Side-chain recognition between a minibinder and an Acinetobacter META domain-containing protein

The surface this binder covers is a long loop, together with one face of the helix that follows it and a small part of a nearby strand. It belongs to a META domain-containing protein from Acinetobacter. The loop mixes bulky hydrophobic residues with small ones, while the helix presents several basic side chains.

Target sequence: MKIKIIILALLCTACHEKLLSVEETQKLLSQYIWSYTPPNNDIPIELTFKDNQLGAYVSCNYMGGTYKVIEQKIMIPIFFGDAQACAPHIMRQEHFIKMFFLQPIPFKITSRSSNNPKLIFQKEKQEYIFVGTKLSHKNKS

Starting design, a helical minibinder of 92 residues: MSELKKEFVKLMKEAVDNVFKENKELFKEIIEEDPGKAYDFLPKNVKYRVMDELYGGEPDAAKKLSPEQINQLMKEYYLEFFKKKYEELLKQ

The two are predicted to dock like this:
């Protein structure tokens, strides 16, 4: 009994980030701009969550759709956006993020107490780590 | 019109046709639910899918034409061809 309790306590460092409810997840997601810069690229993919809408932006077209959180996955039934032609490497990144959300995608949010929490997607055998930066709409010059 | 521009318009029309073929049942459902809203929504949604398909394939026309040239071709030719495919879907 005591040995099992000690082992369970040592494992609870990972359990400190308990499963969030759908509402708690949506609230947490909404507090940040989530940014991932693919390898060998200097333009980040930015995700925003507001109410039940996901927005995605790479520097040209705004994209996204209504999202749902179901069983630790994000699902976007209809992903769409603006349709302006831009530089080919930007259009390829826009295509990547569309394909990224083509199916419900497993996710987790770590470092929730940090100033820069991490939104981590699992796609195939890879992790994609989006770093959260707190939304600021009050910085005007 | 230049050869690259003619190629782009041809590929755009093929992409529109593919999008309608791939989403036939979904589009029929959207139209049946509310035809007026479908006519506002589908031109935009299909345009997005067409542009995504064209750039995902990386054809010479999409790589060699400037973004401004491509946007002008879409402005001139897309909606007319969309309407053609939309009307064909309604007859099915």
């Amino acid at each position: 009994m005591k040995i099992k309790i000690i082992i369970l306590a040592l494992l609870c460092t990972a359990c400190h980030e308990k499963l969030l409810s759908v509402e708690e997840t949506q609230k947490l997601l909404s507090q940040y701009i989530w940014s991932y810069t693919p390898p060998n690229n200097d333009i980040p993919i930015e995700l925003t969550f507001k109410d039940n809408q996901l927005g995605a932006y790479v520097s040209c077209n705004y994209m996204g759709g209504t999202y749902k959180v179901i069983e630790q996955k994000i699902m976007i039934p209809i992903f769409f956006g603006d349709a302006q032609a831009c530089a080919p490497h930007i259009m390829r990144q826009e295509h990547f993020i569309k394909m990224f959300f083509l199916q419900p995608i497993p996710f987790k949010i770590t470092s929730r107490s940090s100033n820069n929490p991490k939104l981590i997607f699992q796609k195939e055998k890879q992790e994609y780590i989006f770093v959260g930066t707190k939304l600021s709409h009050k910085n005007k010059s | 019109m230049s050869e690259l521009k003619k190629e782009f318009v041809k590929l755009m029309k093929e992409a529109v046709d593919n999008v309608f073929k791939e989403n036939k049942e979904l589009f029929k459902e959207i139209i049946e639910e509310d035809p007026g809203k479908a006519y506002d929504f589908l031109p935009k949604n299909v345009k997005y899918r067409v542009m995504d398909e064209l750039y995902g394939g990386e054809p010479d026309a999409a790589k060699k034409l400037s973004p401004e040239q491509i946007n002008q071709l879409m402005k001139e030719y897309y909606l007319e061809f969309f309407k053609k495919k939309y009307e064909e879907l309604l007859k099915q």

Every effect comes from comparing predicted interfaces, so structures and outcomes alike are computed rather than measured. Each round mutates the incumbent, the best binder so far, and is judged against it.

Round 1 changes Asn45 to Leu and Tyr55 to Phe, both in the binder's second helix. Asn45 grazes target Ile78 and Phe80, while Tyr55 rests on target Ala85 and Met91. The predicted consequence is greatly strengthened binding, and the variant becomes the incumbent. Leu45 now sits firmly against Ile78 and Phe80, and Phe55 keeps the tyrosine's partners. Both mutations remove polar groups from hydrophobic surroundings, which probably explains the gain, though their shares cannot be separated.

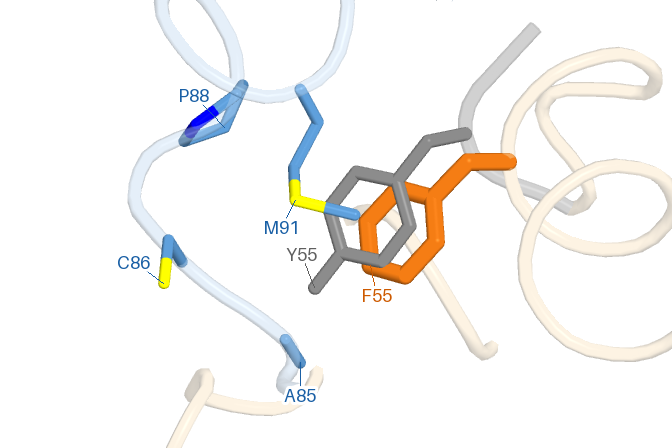
Tyr55 to Phe beside target Ala85, Pro88 and Met91, with the old side chain gray, the new one orange and target residues blue. These views use one predicted model apiece and draw its polar contacts as dashes; some don't hold up in repeat predictions, and the text doesn't count them.

Round 2 changes Arg49 to Leu in the second helix and Lys63 to Leu in the third. Arg49 brushes target Ile78 and Phe79, and Lys63 has no lasting contact. The computed verdict is a gain, and both mutations are carried forward. Leu49 only skims target Lys98, whereas Leu63 settles on target Pro88. The new nonpolar contact may help, as may shedding positive charge near a basic surface.

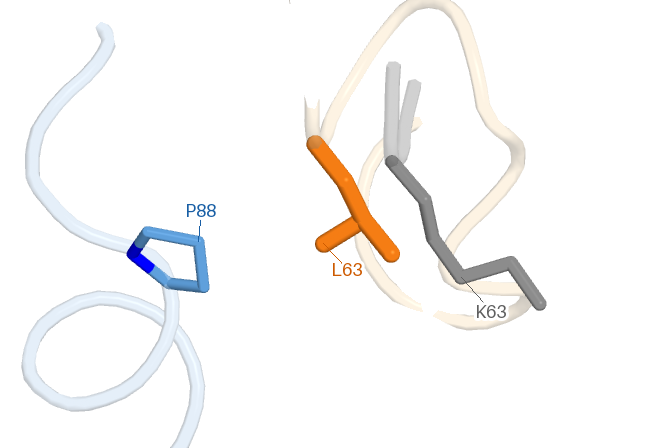
Lys63 to Leu beside target Pro88.

Round 3 changes Glu58 to Lys in a loop and Asn71 to His in the fourth helix. Glu58 forms a salt bridge with target Arg92, and Asn71 lies against target Ala85 and hydrogen-bonds to its backbone. With these mutations, the binder is expected to bind far less tightly, so the incumbent stays. Neither new residue holds a contact with the target. Either lost interaction could be responsible, and the lysine may also repel Arg92.

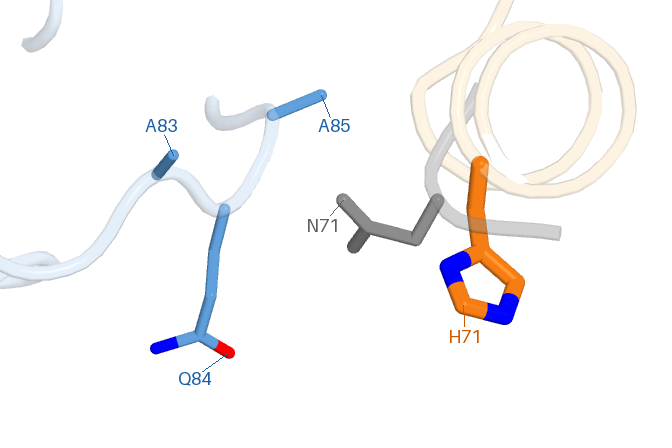
Asn71 to His beside target Ala83, Gln84 and Ala85.

Round 4 changes Tyr48 to Phe in the second helix, where the tyrosine touches target Met63, Phe80, Gly81 and Lys98. The mutation is worth a look because it leaves predicted binding about the same, and the incumbent keeps its tyrosine. Phe48 retains all those partners and adds target Phe79. The ring apparently does the work, with little help from the hydroxyl.

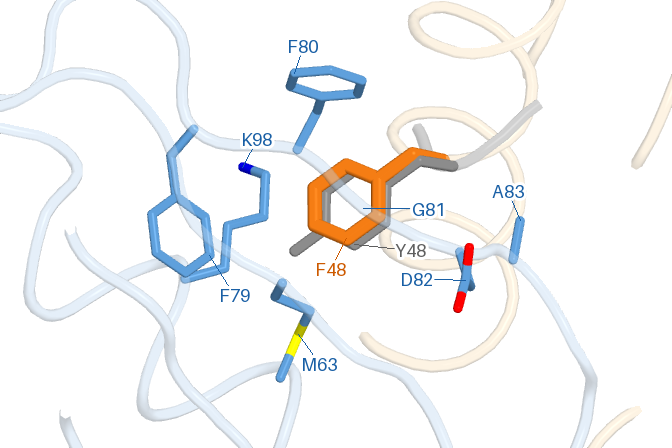
Tyr48 to Phe among target Met63, Phe79, Phe80, Gly81 and Lys98.

Round 5 changes Asn71 to Phe, replacing the amide that bonds to the backbone of target Ala85. In the prediction, this seems highly unfavorable to binding, and it is set aside. The binder can no longer be placed reliably on the target. A phenyl ring cannot make the hydrogen bond and is probably too bulky for the space.

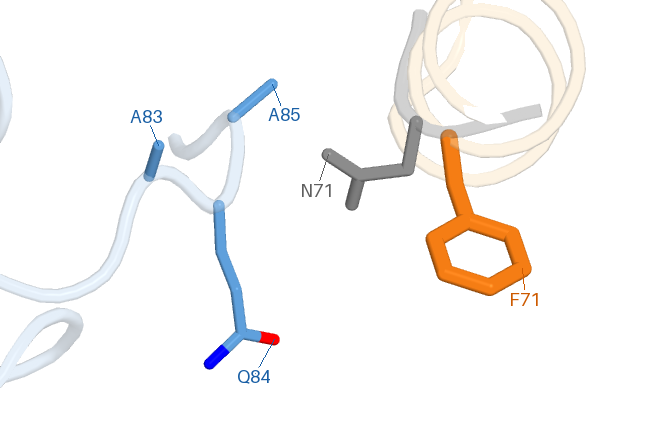
Asn71 to Phe, overlaid on the incumbent's pose, beside target Ala83, Gln84 and Ala85.

Round 6 changes Met51 to Leu in the second helix and Pro67 to Val in the fourth. Met51 lies on target Ala83 and Ala85, and Pro67 on target Ala85 and Cys86. The modelled consequence is weakened binding, and neither mutation is kept. Val67 has the proline's partners, but Leu51 trades Ala85 for target Gln84, and binder Tyr48 loses touch with target Lys98. Branched leucine may follow the loop less well than flexible methionine, although the valine could equally be at fault.

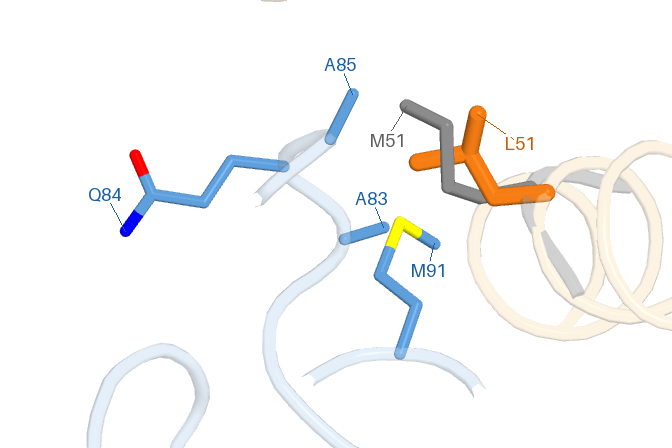
Met51 to Leu beside target Ala83, Gln84, Ala85 and Met91.

Round 7 changes Tyr48 to Lys and Asp52 to Asn. Tyr48 covers the patch around target Phe80. Asp52, a helical turn away, hydrogen-bonds to target His95 and forms a salt bridge with target Lys98. The computed verdict is a heavy loss, and the incumbent stands. No trustworthy bound arrangement emerges. The pair removes a ring and makes the binder more positive opposite Lys98, and either change could plausibly do harm.

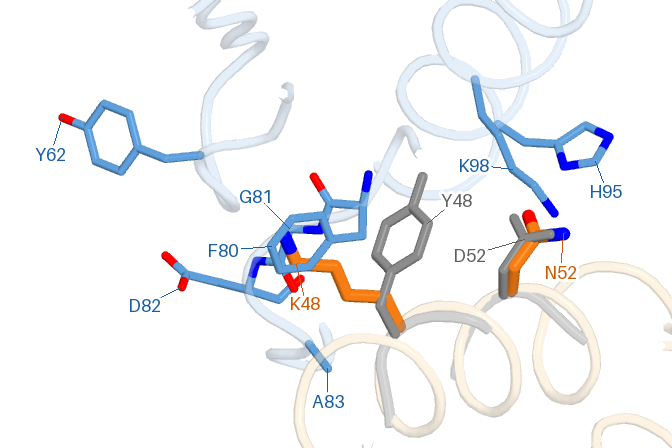
Tyr48 to Lys and Asp52 to Asn, overlaid on the incumbent's pose, near target Phe80, Gly81, His95 and Lys98.

Round 8 changes Tyr48 to Val, replacing the ring that spans target Met63, Phe80, Gly81 and Lys98. With valine, the binder is expected to bind much less tightly, and tyrosine stays. Val48 reaches only Phe80 and Gly81, and binder Leu45 slips off Phe80. Being hydrophobic is apparently not enough here, since valine lacks the ring's reach and flat face.

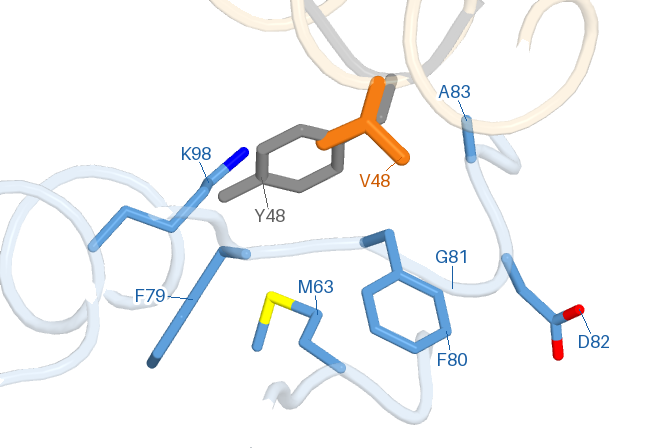
Tyr48 to Val among target Met63, Phe80, Gly81 and Lys98.

Round 9 changes Lys47 to Arg and Asn71 to Gln. Lys47, in the second helix, leans on target Ala83, while Asn71 bonds to target Ala85. The pair merits attention because it severely impairs predicted binding despite conserving charge and amide chemistry, and it is dropped. The binder's placement becomes uncertain. Glutamine's extra methylene may put the amide out of register with the target backbone, but the arginine cannot be cleared.

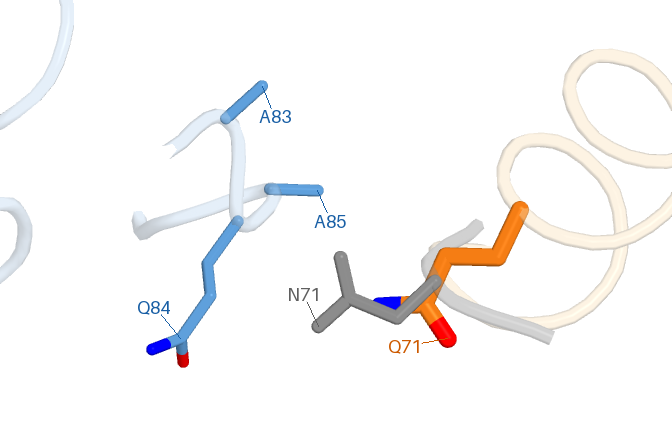
Asn71 to Gln beside target Ala83, Gln84 and Ala85.

Round 10 changes Asn71 to Trp, again at the backbone contact with target Ala85. Placed in the incumbent, this seems strongly unfavorable to modelled binding, and asparagine stays. The complex is too uncertain for its contacts to be read. Tryptophan can donate a hydrogen bond, but its large ring probably cannot present the donor where the small amide does.

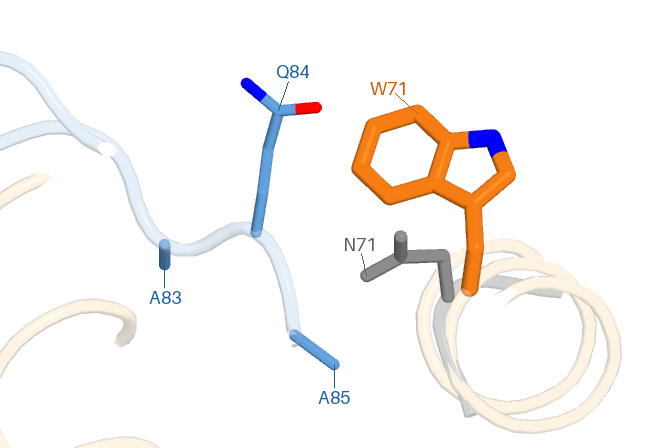
Asn71 to Trp, overlaid on the incumbent's pose, beside target Ala83, Gln84 and Ala85.

Round 11 changes Tyr48 to Ile, where the tyrosine bridges the target's loop, Met63 in its strand and Lys98 in its helix. The predicted consequence is much weaker binding, and the mutation is discarded. Ile48 keeps target Phe80, Gly81 and Lys98 but misses Met63, and binder Leu45 again loses Phe80. As with valine, a branched aliphatic group appears to be a poor substitute for an aromatic ring.

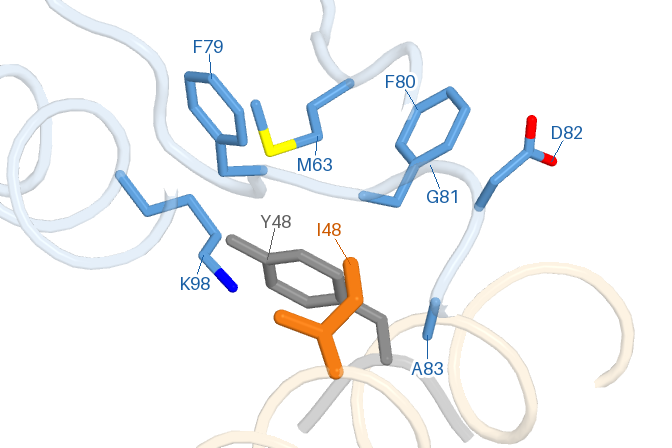
Tyr48 to Ile among target Met63, Phe80, Gly81 and Lys98.

Round 12 changes Pro67 to Tyr, where the proline meets target Ala85 and Cys86. The computed verdict is a loss, and proline stays. Tyr67 keeps both partners and adds target Ala87, but binder Leu63 parts from target Pro88. The larger side chain may nudge the neighboring binder helix away from the loop.

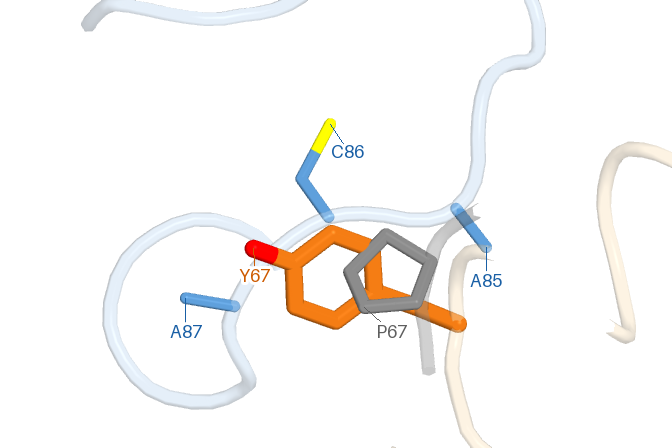
Pro67 to Tyr beside target Ala85, Cys86 and Ala87.

Round 13 changes Met51 to Trp, where the methionine covers target Ala83 and Ala85. With tryptophan, the binder is expected to bind far less tightly, and the incumbent is unchanged. Trp51 keeps both alanines and also reaches target Gln84 and Met91, so the contacts alone do not explain the loss. One possibility is that the rigid indole crowds a space that suits a slender chain.

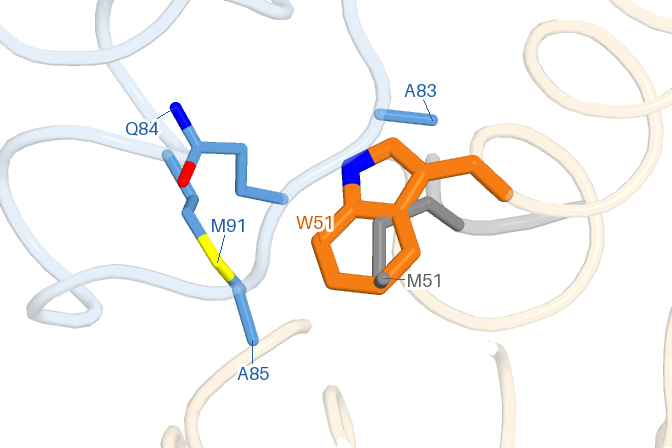
Met51 to Trp beside target Ala83, Gln84, Ala85 and Met91.

Round 14 changes Lys47 to Ile, where the lysine rests against target Ala83. The mutation is of interest because it impairs predicted binding, and it is not kept. Ile47 still touches Ala83, but binder Leu63 loses target Pro88. That distant change suggests a small shift in how the binder sits, though its cause is unclear.

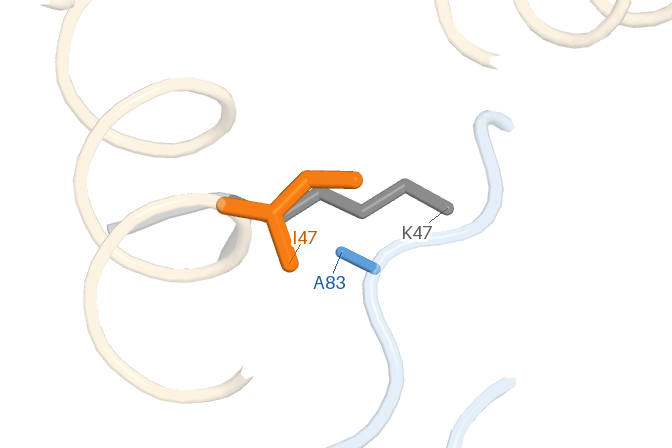
Lys47 to Ile beside target Ala83.

Round 15 changes Tyr48 to Lys and Ile70 to Ser. Tyr48 occupies the patch around target Met63 and Phe80, and Ile70, in the fourth helix, presses on target Ala85. Together they seem very unfavorable to computed binding, and both are dropped. The binder finds no dependable position. Loss of the ring could suffice, judging by the other nonaromatic replacements, so the serine's own effect remains unknown.

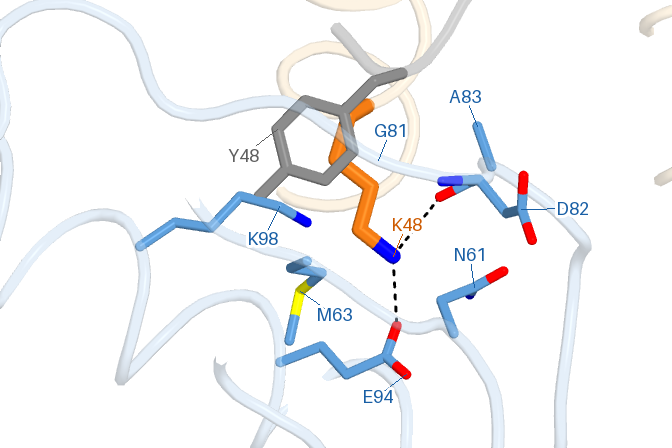
Tyr48 to Lys near target Met63, Gly81, Asp82 and Lys98.

Round 16 changes Ala62 to Val in the third helix, where the alanine makes no persistent contact with the target. The predicted consequence is strengthened binding, and the variant becomes the incumbent. Val62 has no regular target partner either, but binder Phe55 now reaches target Pro88. The effect is probably indirect, perhaps through adjusted packing within the binder.

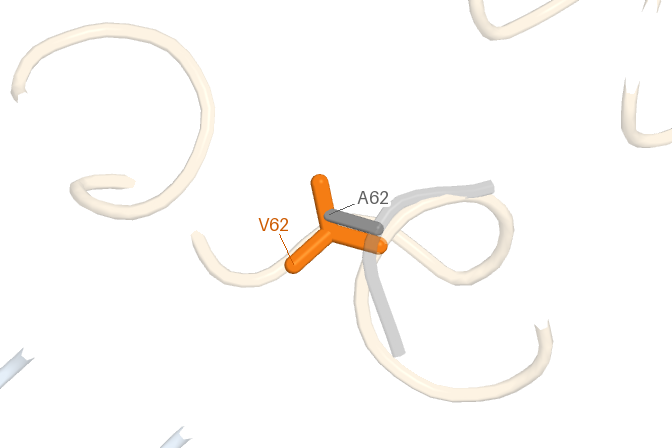
Ala62 to Val, with no target residue close enough to be drawn.

The best design overall carries Asn45 to Leu, Arg49 to Leu, Tyr55 to Phe, Ala62 to Val and Lys63 to Leu. Its interface is modelled with confidence, and it is predicted to bind far better than the starting design.

Final sequence: MSELKKEFVKLMKEAVDNVFKENKELFKEIIEEDPGKAYDFLPKLVKYLVMDELFGGEPDAVLKLSPEQINQLMKEYYLEFFKKKYEELLKQ

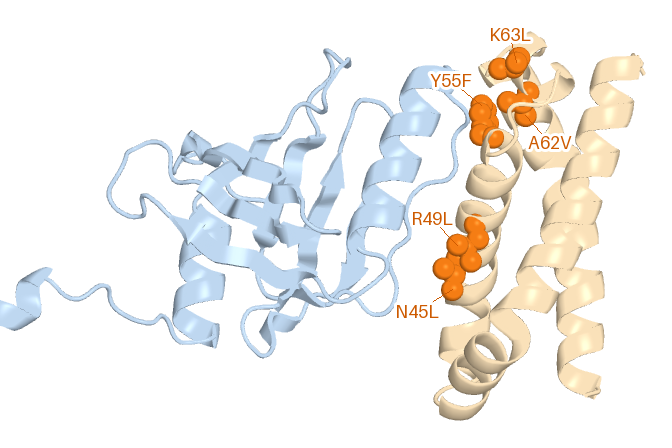
The whole final complex, with the target pale blue, the binder pale orange and side chains that differ from the start as orange spheres.

Against this target, the predictions favor an aromatic ring, Tyr or Phe, at binder position 48 over target Met63, Phe80 and Gly81, and an asparagine at 71 bonded to the backbone of target Ala85. Along the loop they favor a slender Met51, a compact Pro67 and lysine over isoleucine at 47, with Val62 away from the contact surface.

They also favor a nonpolar rim, on evidence from paired mutations: binder Leu45 joins binder Phe41 on target Ile78 and Phe80, while binder Phe55 and Leu63 gather around target Pro88. Binder Asp52 and Glu58, paired with target Lys98 and Arg92, appear worth keeping, as does binder Ile70, though none is tested alone. The changes to avoid are nonaromatic residues at 48, anything larger than asparagine at 71, and bulky rings at 51 or 67, where predicted binding falls even as the side chain touches more of the target.